# Designing a minibinder against an HPt domain

The target is an HPt (histidine phosphotransfer) domain-containing protein from Bacteroidota. Its binding site is mostly helical and mixes nonpolar side chains with polar and charged ones. All structures and binding effects here are computed, not measured.

Target sequence: MTPTSHHIDLTYLKNMSGENNELIIEMINIYKAQIPEFIEIMKKGVDDTDWEALASIAHKAKSSVAIMGISYLSEALKEMEVRAKAKTDLETIIMYVADFERICLQSIVELDEAVKNLK

The 72-residue starting binder meets this site with two helices: NEEEVEEEDEIDERFMKALEKMLHQLVKRLEQQIANGGDPEEIEQILKMLKELIDAMFDNGFNFAFFAYLLQ

Folding the sequences together gives this model.
Amino acid sequence: MTPTSHHIDLTYLKNMSGENNELIIEMINIYKAQIPEFIEIMKKGVDDTDWEALASIAHKAKSSVAIMGISYLSEALKEMEVRAKAKTDLETIIMYVADFERICLQSIVELDEAVKNLK
Amino acid sequence: NEEEVEEEDEIDERFMKALEKMLHQLVKRLEQQIANGGDPEEIEQILKMLKELIDAMFDNGFNFAFFAYLLQ
Repeated sequence: MTPTSHHIDLTYLKNMSGENNELIIEMINIYKAQIPEFIEIMKKGVDDTDWEALASIAHKAKSSVAIMGISYLSEALKEMEVRAKAKTDLETIIMYVADFERICLQSIVELDEAVKNLK
Repeated sequence: NEEEVEEEDEIDERFMKALEKMLHQLVKRLEQQIANGGDPEEIEQILKMLKELIDAMFDNGFNFAFFAYLLQ
């Protein structure tokens, strides 16, 4: 049984948006639209051992998860970017990509629940 | 895949516009605090959020010229 956990923290997004629910919901929708492509790019980067693509997507995805308050993924993507730039430790990068996919998909469920409380 | 590239560009544009809206809100809050003899703790929080937002914008393709244009 996978333990239930809360990965998101909307305090940051609420503060930055001035508690503007329309803007908060738009940011959440943008995040949800970004995630499938981020996962696809990461998986292709792993399959091709494309260090530059992996560094680039880790850098880009870091901002999106940070805004959703997913601190674990912010740190994981920082570590992924470092290793990709050094062209080393692909096995650890594969682990970070798996964590990214799992946690981001779980976060979408959390965000959908949170959006109900904003309407 | 051209359809995927076109969707990514649209999503990236939405993301940057949403960041811009948040930036304008924070700048407006800062101006209100300064005009009203604002609380130093509130000003510090706004400046911290501005820094984090600007960092996110640079991570997503903003440059200094675009940032200057945004603040007009």

Mutations always refer to the binder, and each round is compared with the current lead, initially the starting design.

## Round 1: E8->D

E8, in helix 1, rests against the target's like-charged E37. What is the expected binding outcome of shortening it to aspartate?

Prediction: Probably unchanged binding, so the lead stays.

D8 no longer packs on E37, and binder E52 loses its packing on target Y12. The two negative charges remain close, so any repulsion presumably persists.

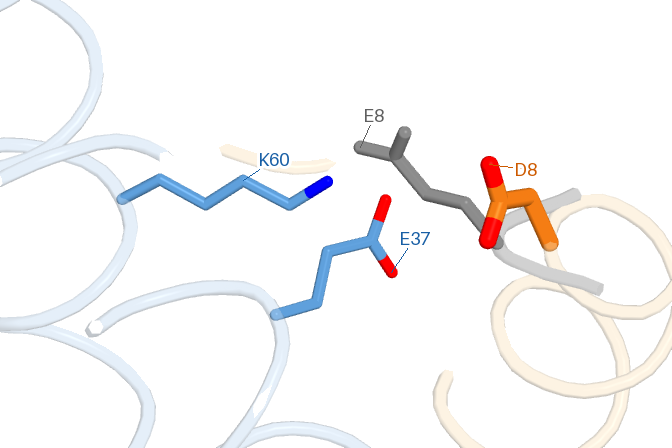
E8->D near target E37 and K60, with the old side chain gray, the new one orange and target residues blue. In every panel, a dashed line is a polar contact in that particular model; some don't hold up in repeat predictions, and the text doesn't count them.

## Round 2: M22->R + A56->G

M22, in helix 1, nestles against target M16, L23 and M27, while A56, in helix 2, grazes target S63. How do these mutations affect binding strength?

Prediction: It falls sharply, and both are dropped.

No reliable bound arrangement emerges. A charge may suit that greasy patch poorly, and glycine may loosen helix 2, but their effects cannot be separated.

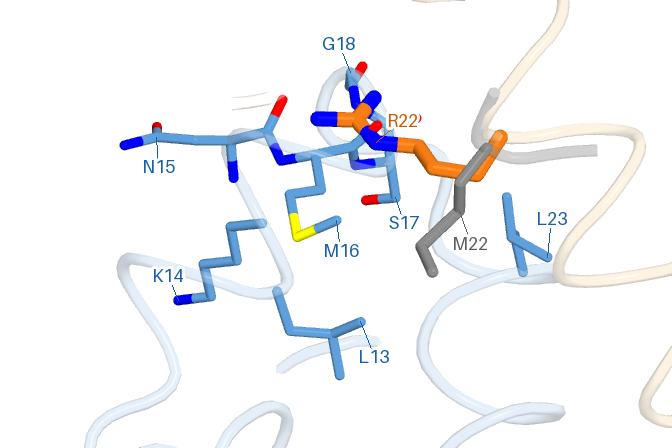
M22->R overlaid on the lead's pose, near target M16, S17 and L23.

## Round 3: E52->D

E52, in helix 2, lies against target Y12 and hydrogen-bonds to it. How does aspartate rate as a modification?

Prediction: Beneficial, most likely. This becomes the current lead.

D52 keeps the hydrogen bond without the packing, and target I67 now touches binder A56 instead of F15. A shorter side chain may hold the bond with less freedom to lose, though the contacts offer no clear explanation.

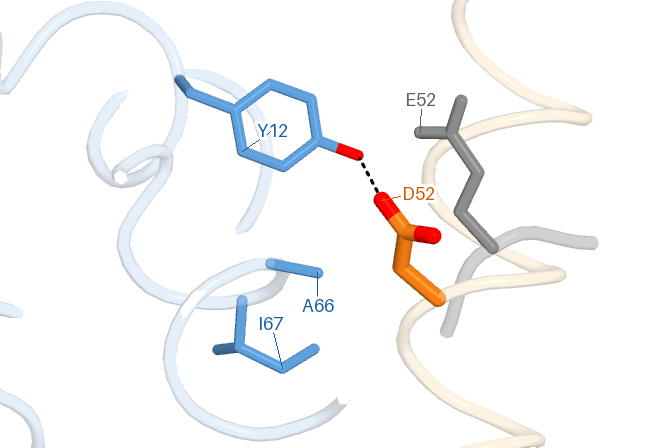
E52->D with target Y12, A66 and I67.

## Round 4: A18->Q

A18, in helix 1, touches target M27. Would glutamine make binding worse or better?

Prediction: Neither, so A18 stays.

Q18 reaches target E26 and I30 as well as M27. The position evidently has room, but extra contact need not bring a gain.

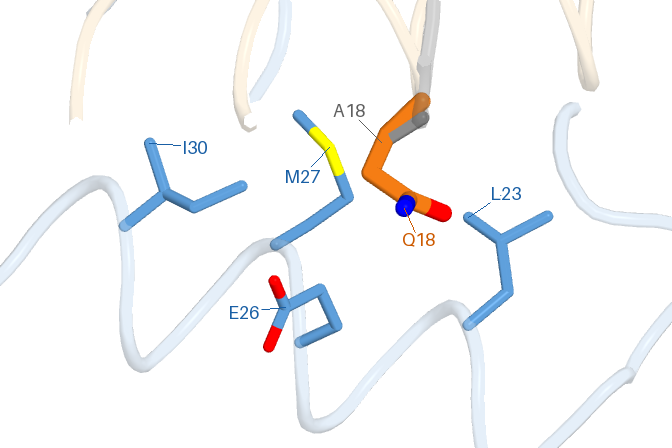
A18->Q with target L23, E26, M27 and I30.

## Round 5: F15->Y

F15, in helix 1, sits against target M27 and I30. What outcome is expected from adding a hydroxyl?

Prediction: Probably unchanged binding, and F15 is kept.

Y15 touches the same pair, while binder A56 loses target I67. The shared aromatic ring likely does the work on this nonpolar surface.

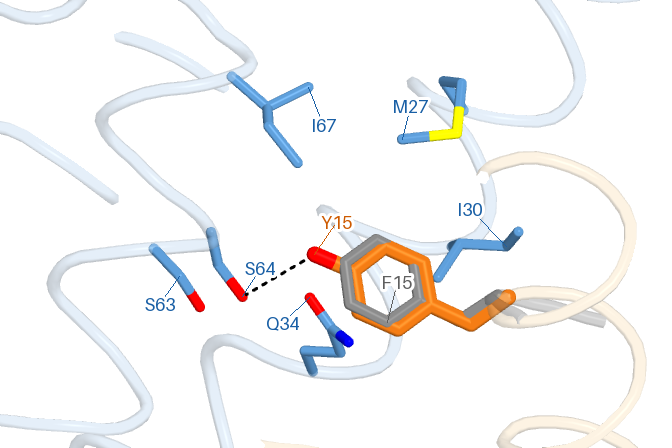
F15->Y with target M27, I30, S63 and I67.

## Round 6: A18->G + Q25->S

In helix 1, A18 touches target M27, and Q25 brushes target M16, S17 and G18. What does shrinking both do to binding strength?

Prediction: It is essentially unaffected. Neither is adopted.

Binder G18 only skims target L23 and M27, and S25 keeps the same faint contacts as Q25. Neither original side chain seems to contribute much.

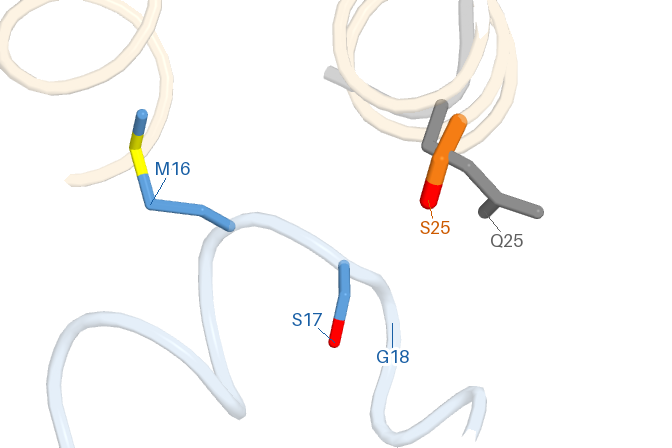
Q25->S beside target M16, S17 and G18.

## Round 7: I11->K

I11, in helix 1, leans on target A33 and Q34. How does lysine rate here?

Prediction: Harmful, most likely, so I11 remains.

K11 hardly reaches A33 and loses Q34. A flexible, charged chain probably covers this surface less well than branched, nonpolar isoleucine.

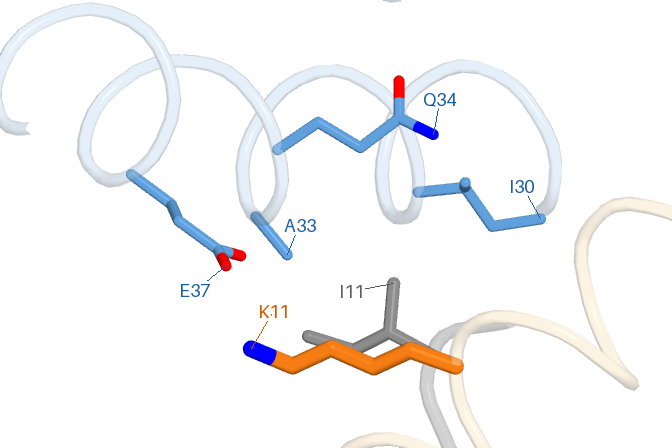
I11->K with target I30, A33, Q34 and E37.

## Round 8: F15->Y + M49->L

F15 contacts target M27 and I30, while M49, in helix 2, contacts target Y12, N15 and M16. Would this pair make binding worse or better?

Prediction: Neither, and the lead stands.

Y15 adds contact with target I67 and a hydrogen bond to target S63. L49 loses target M16, and binder A56 loses I67. These shifts may cancel, or each may matter little.

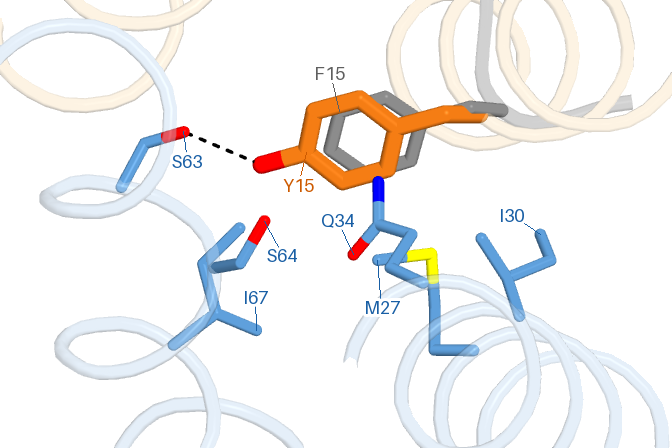
F15->Y with target M27, I30, S63 and I67.

## Round 9: M49->L + A56->Y

M49 contacts target Y12, N15 and M16, and little A56 touches target I67. What is the expected binding outcome?

Prediction: Probably improved binding. Both enter the lead.

Y56 hydrogen-bonds to target Y12 and spreads across Y12, M16, S63, A66 and I67. L49 again loses M16, and binder F15 regains I67. Filling the space beside alanine is the likeliest explanation, though A56->Y is not tested alone.

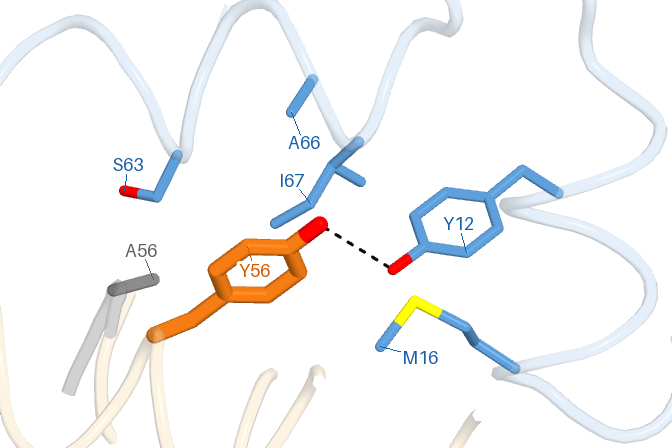
A56->Y among target Y12, M16, S63, A66 and I67.

## Round 10: F15->L + M22->N + D52->L + N60->H

F15 covers target M27, I30 and I67, and M22 meets target L13, M16, S17, L23 and M27. In helix 2, D52 and N60 hydrogen-bond to target Y12 and S63, respectively. How does binding strength respond?

Prediction: It drops steeply, and all four are discarded.

The model cannot place the binder with confidence. Nonpolar packing and polar bonds are probably disturbed together, so no single mutation can be blamed.

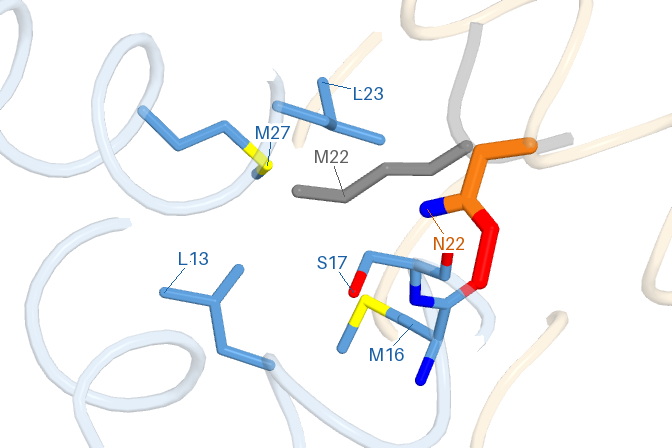
M22->N with target L13, M16, S17, L23 and M27.

## Round 11: E4->K

E4, early in helix 1, has no lasting contact with the target. How does reversing its charge rate?

Prediction: Neutral, most likely, so E4 stays.

K4 forms a salt bridge with target E40. At the interface's edge, water probably competes well enough to offset it.

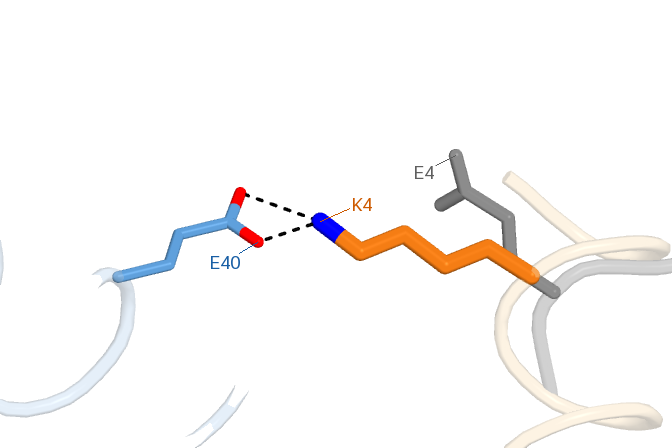
E4->K with target E40.

## Round 12: I11->F + F15->L + A18->M + M22->D

Along helix 1, I11 touches target A33, F15 covers target M27, I30 and I67, A18 touches M27, and M22 fills the patch around target M16, L23 and M27. Would these mutations make binding worse or better?

Prediction: Much worse. None is kept.

No dependable complex is found. Aspartate among nonpolar residues is a plausible cause, but the other mutations also reshape this face.

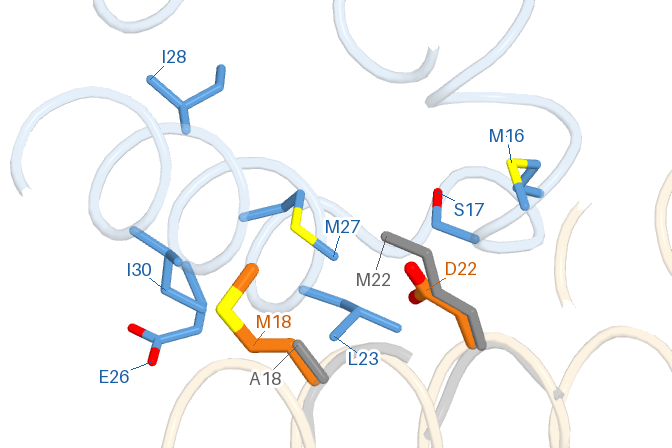
M22->D + A18->M overlaid on the lead's pose, near target M16, L23, M27 and I30.

## Round 13: E8->Q + D9->L + A18->G + L26->Q

In helix 1, E8 presses against target E37, D9 has no steady partner, A18 touches target M27, and L26 rests on target M16. What binding outcome is expected?

Prediction: Probably improved binding. All four join the lead.

Q8 hydrogen-bonds to E37. Q26 still rests on M16 and adds hydrogen bonds to the backbone of target N15 and M16. L9 makes no steady contact and binder G18 very little. Binder R29 loses its bond to the N15 backbone, and Y56 loses M16. Relieved repulsion and new hydrogen bonds could explain the gain, but no mutation is isolated.

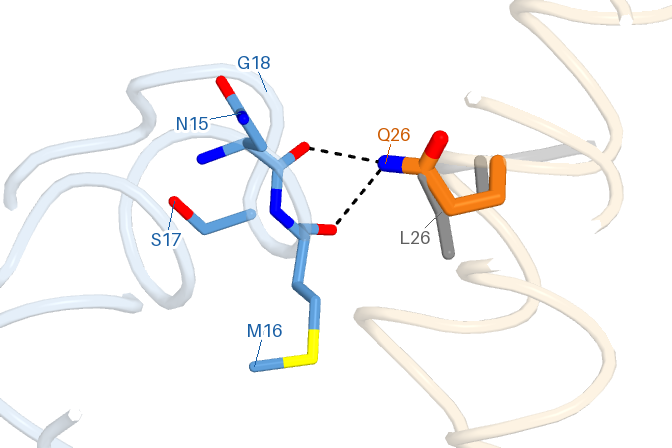
L26->Q with target N15, M16, S17 and G18.

## Round 14: E31->A + Y56->M

Binder E31 has no steady target contact, while Y56 hydrogen-bonds to target Y12 and lies against Y12, S63 and I67. What is the impact on binding strength?

Prediction: Essentially none, so the lead is unchanged.

A31 remains without a partner. M56 keeps the packing without the hydrogen bond, suggesting that bulk matters more here than the hydroxyl.

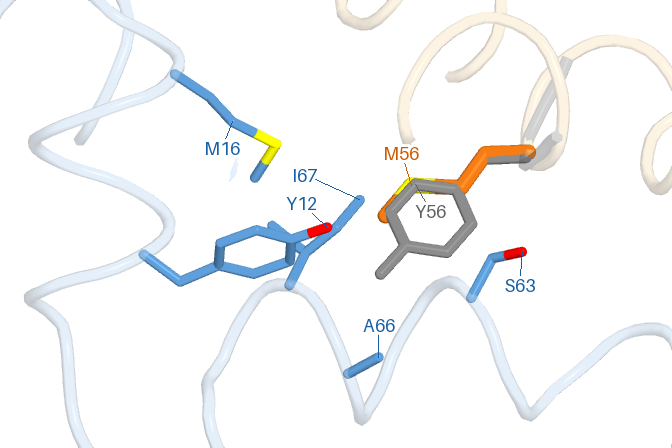
Y56->M with target Y12, S63 and I67.

## Round 15: Q45->L

Q45, in helix 2, just brushes target N15. How does leucine rate?

Prediction: Neutral, most likely, and Q45 stays.

L45 makes no lasting contact, so the position appears peripheral.

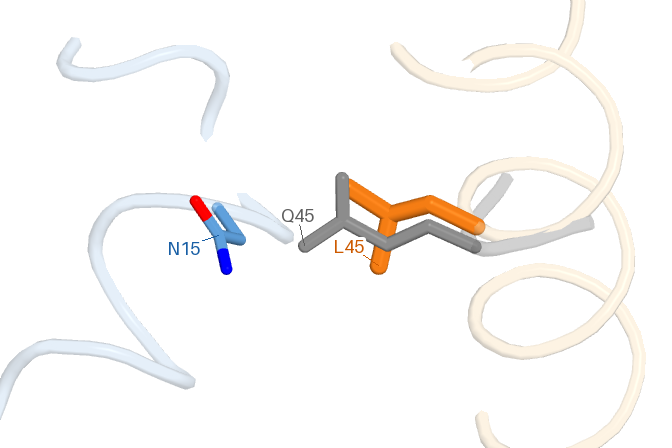
Q45->L near target N15.

## Round 16: G18->S + M22->E

Binder G18 skims target L23 and M27, while M22 packs against target M16, S17, L23 and M27. Would this pair make binding worse or better?

Prediction: Far worse. Both are set aside.

The binder's placement becomes uncertain. Since position 18 tolerates alanine, glycine and glutamine, the charge at 22 is the stronger suspect.

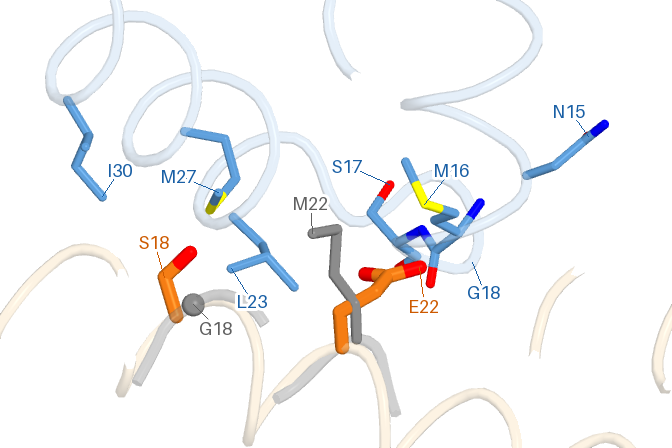
M22->E + G18->S overlaid on the lead's pose, near target M16, L23 and M27.

## The resulting design

The best design is the lead from round 13, carrying E8->Q + D9->L + A18->G + L26->Q + M49->L + E52->D + A56->Y. It has a confidently modelled interface and is predicted to bind far better than the start.

Final sequence: NEEEVEEQLEIDERFMKGLEKMLHQQVKRLEQQIANGGDPEEIEQILKLLKDLIDYMFDNGFNFAFFAYLLQ

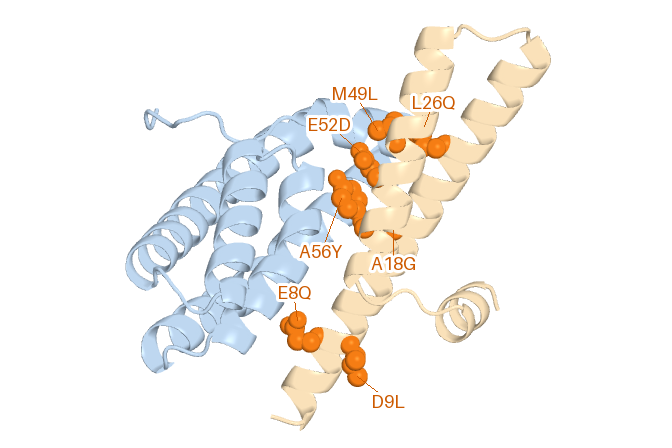
The final complex, with the target pale blue, the binder pale orange and side chains that differ from the start as orange spheres.

## What this target wants

The predictions favor a nonpolar core: binder M22 against target M16, L23 and M27, an aromatic ring at 15 over target M27, I30 and I67, and I11 on target A33. On helix 2, they favor a bulky residue at 56, tyrosine or methionine, against target Y12, S63 and I67.

Around that core, they favor aspartate at 52 bonding to target Y12. Glutamines at 8 and 26, facing target E37 and the N15 and M16 backbone, are favored as part of a group. The final model also retains binder D12's salt bridge to target K60 and binder N60's hydrogen bond to target S63, neither tested alone.

The predictions argue against lysine at 11 and against polar or charged residues at 22, although every replacement of M22 comes with other mutations. The changes tried at 4, 25, 31 and 45 offer little predicted gain.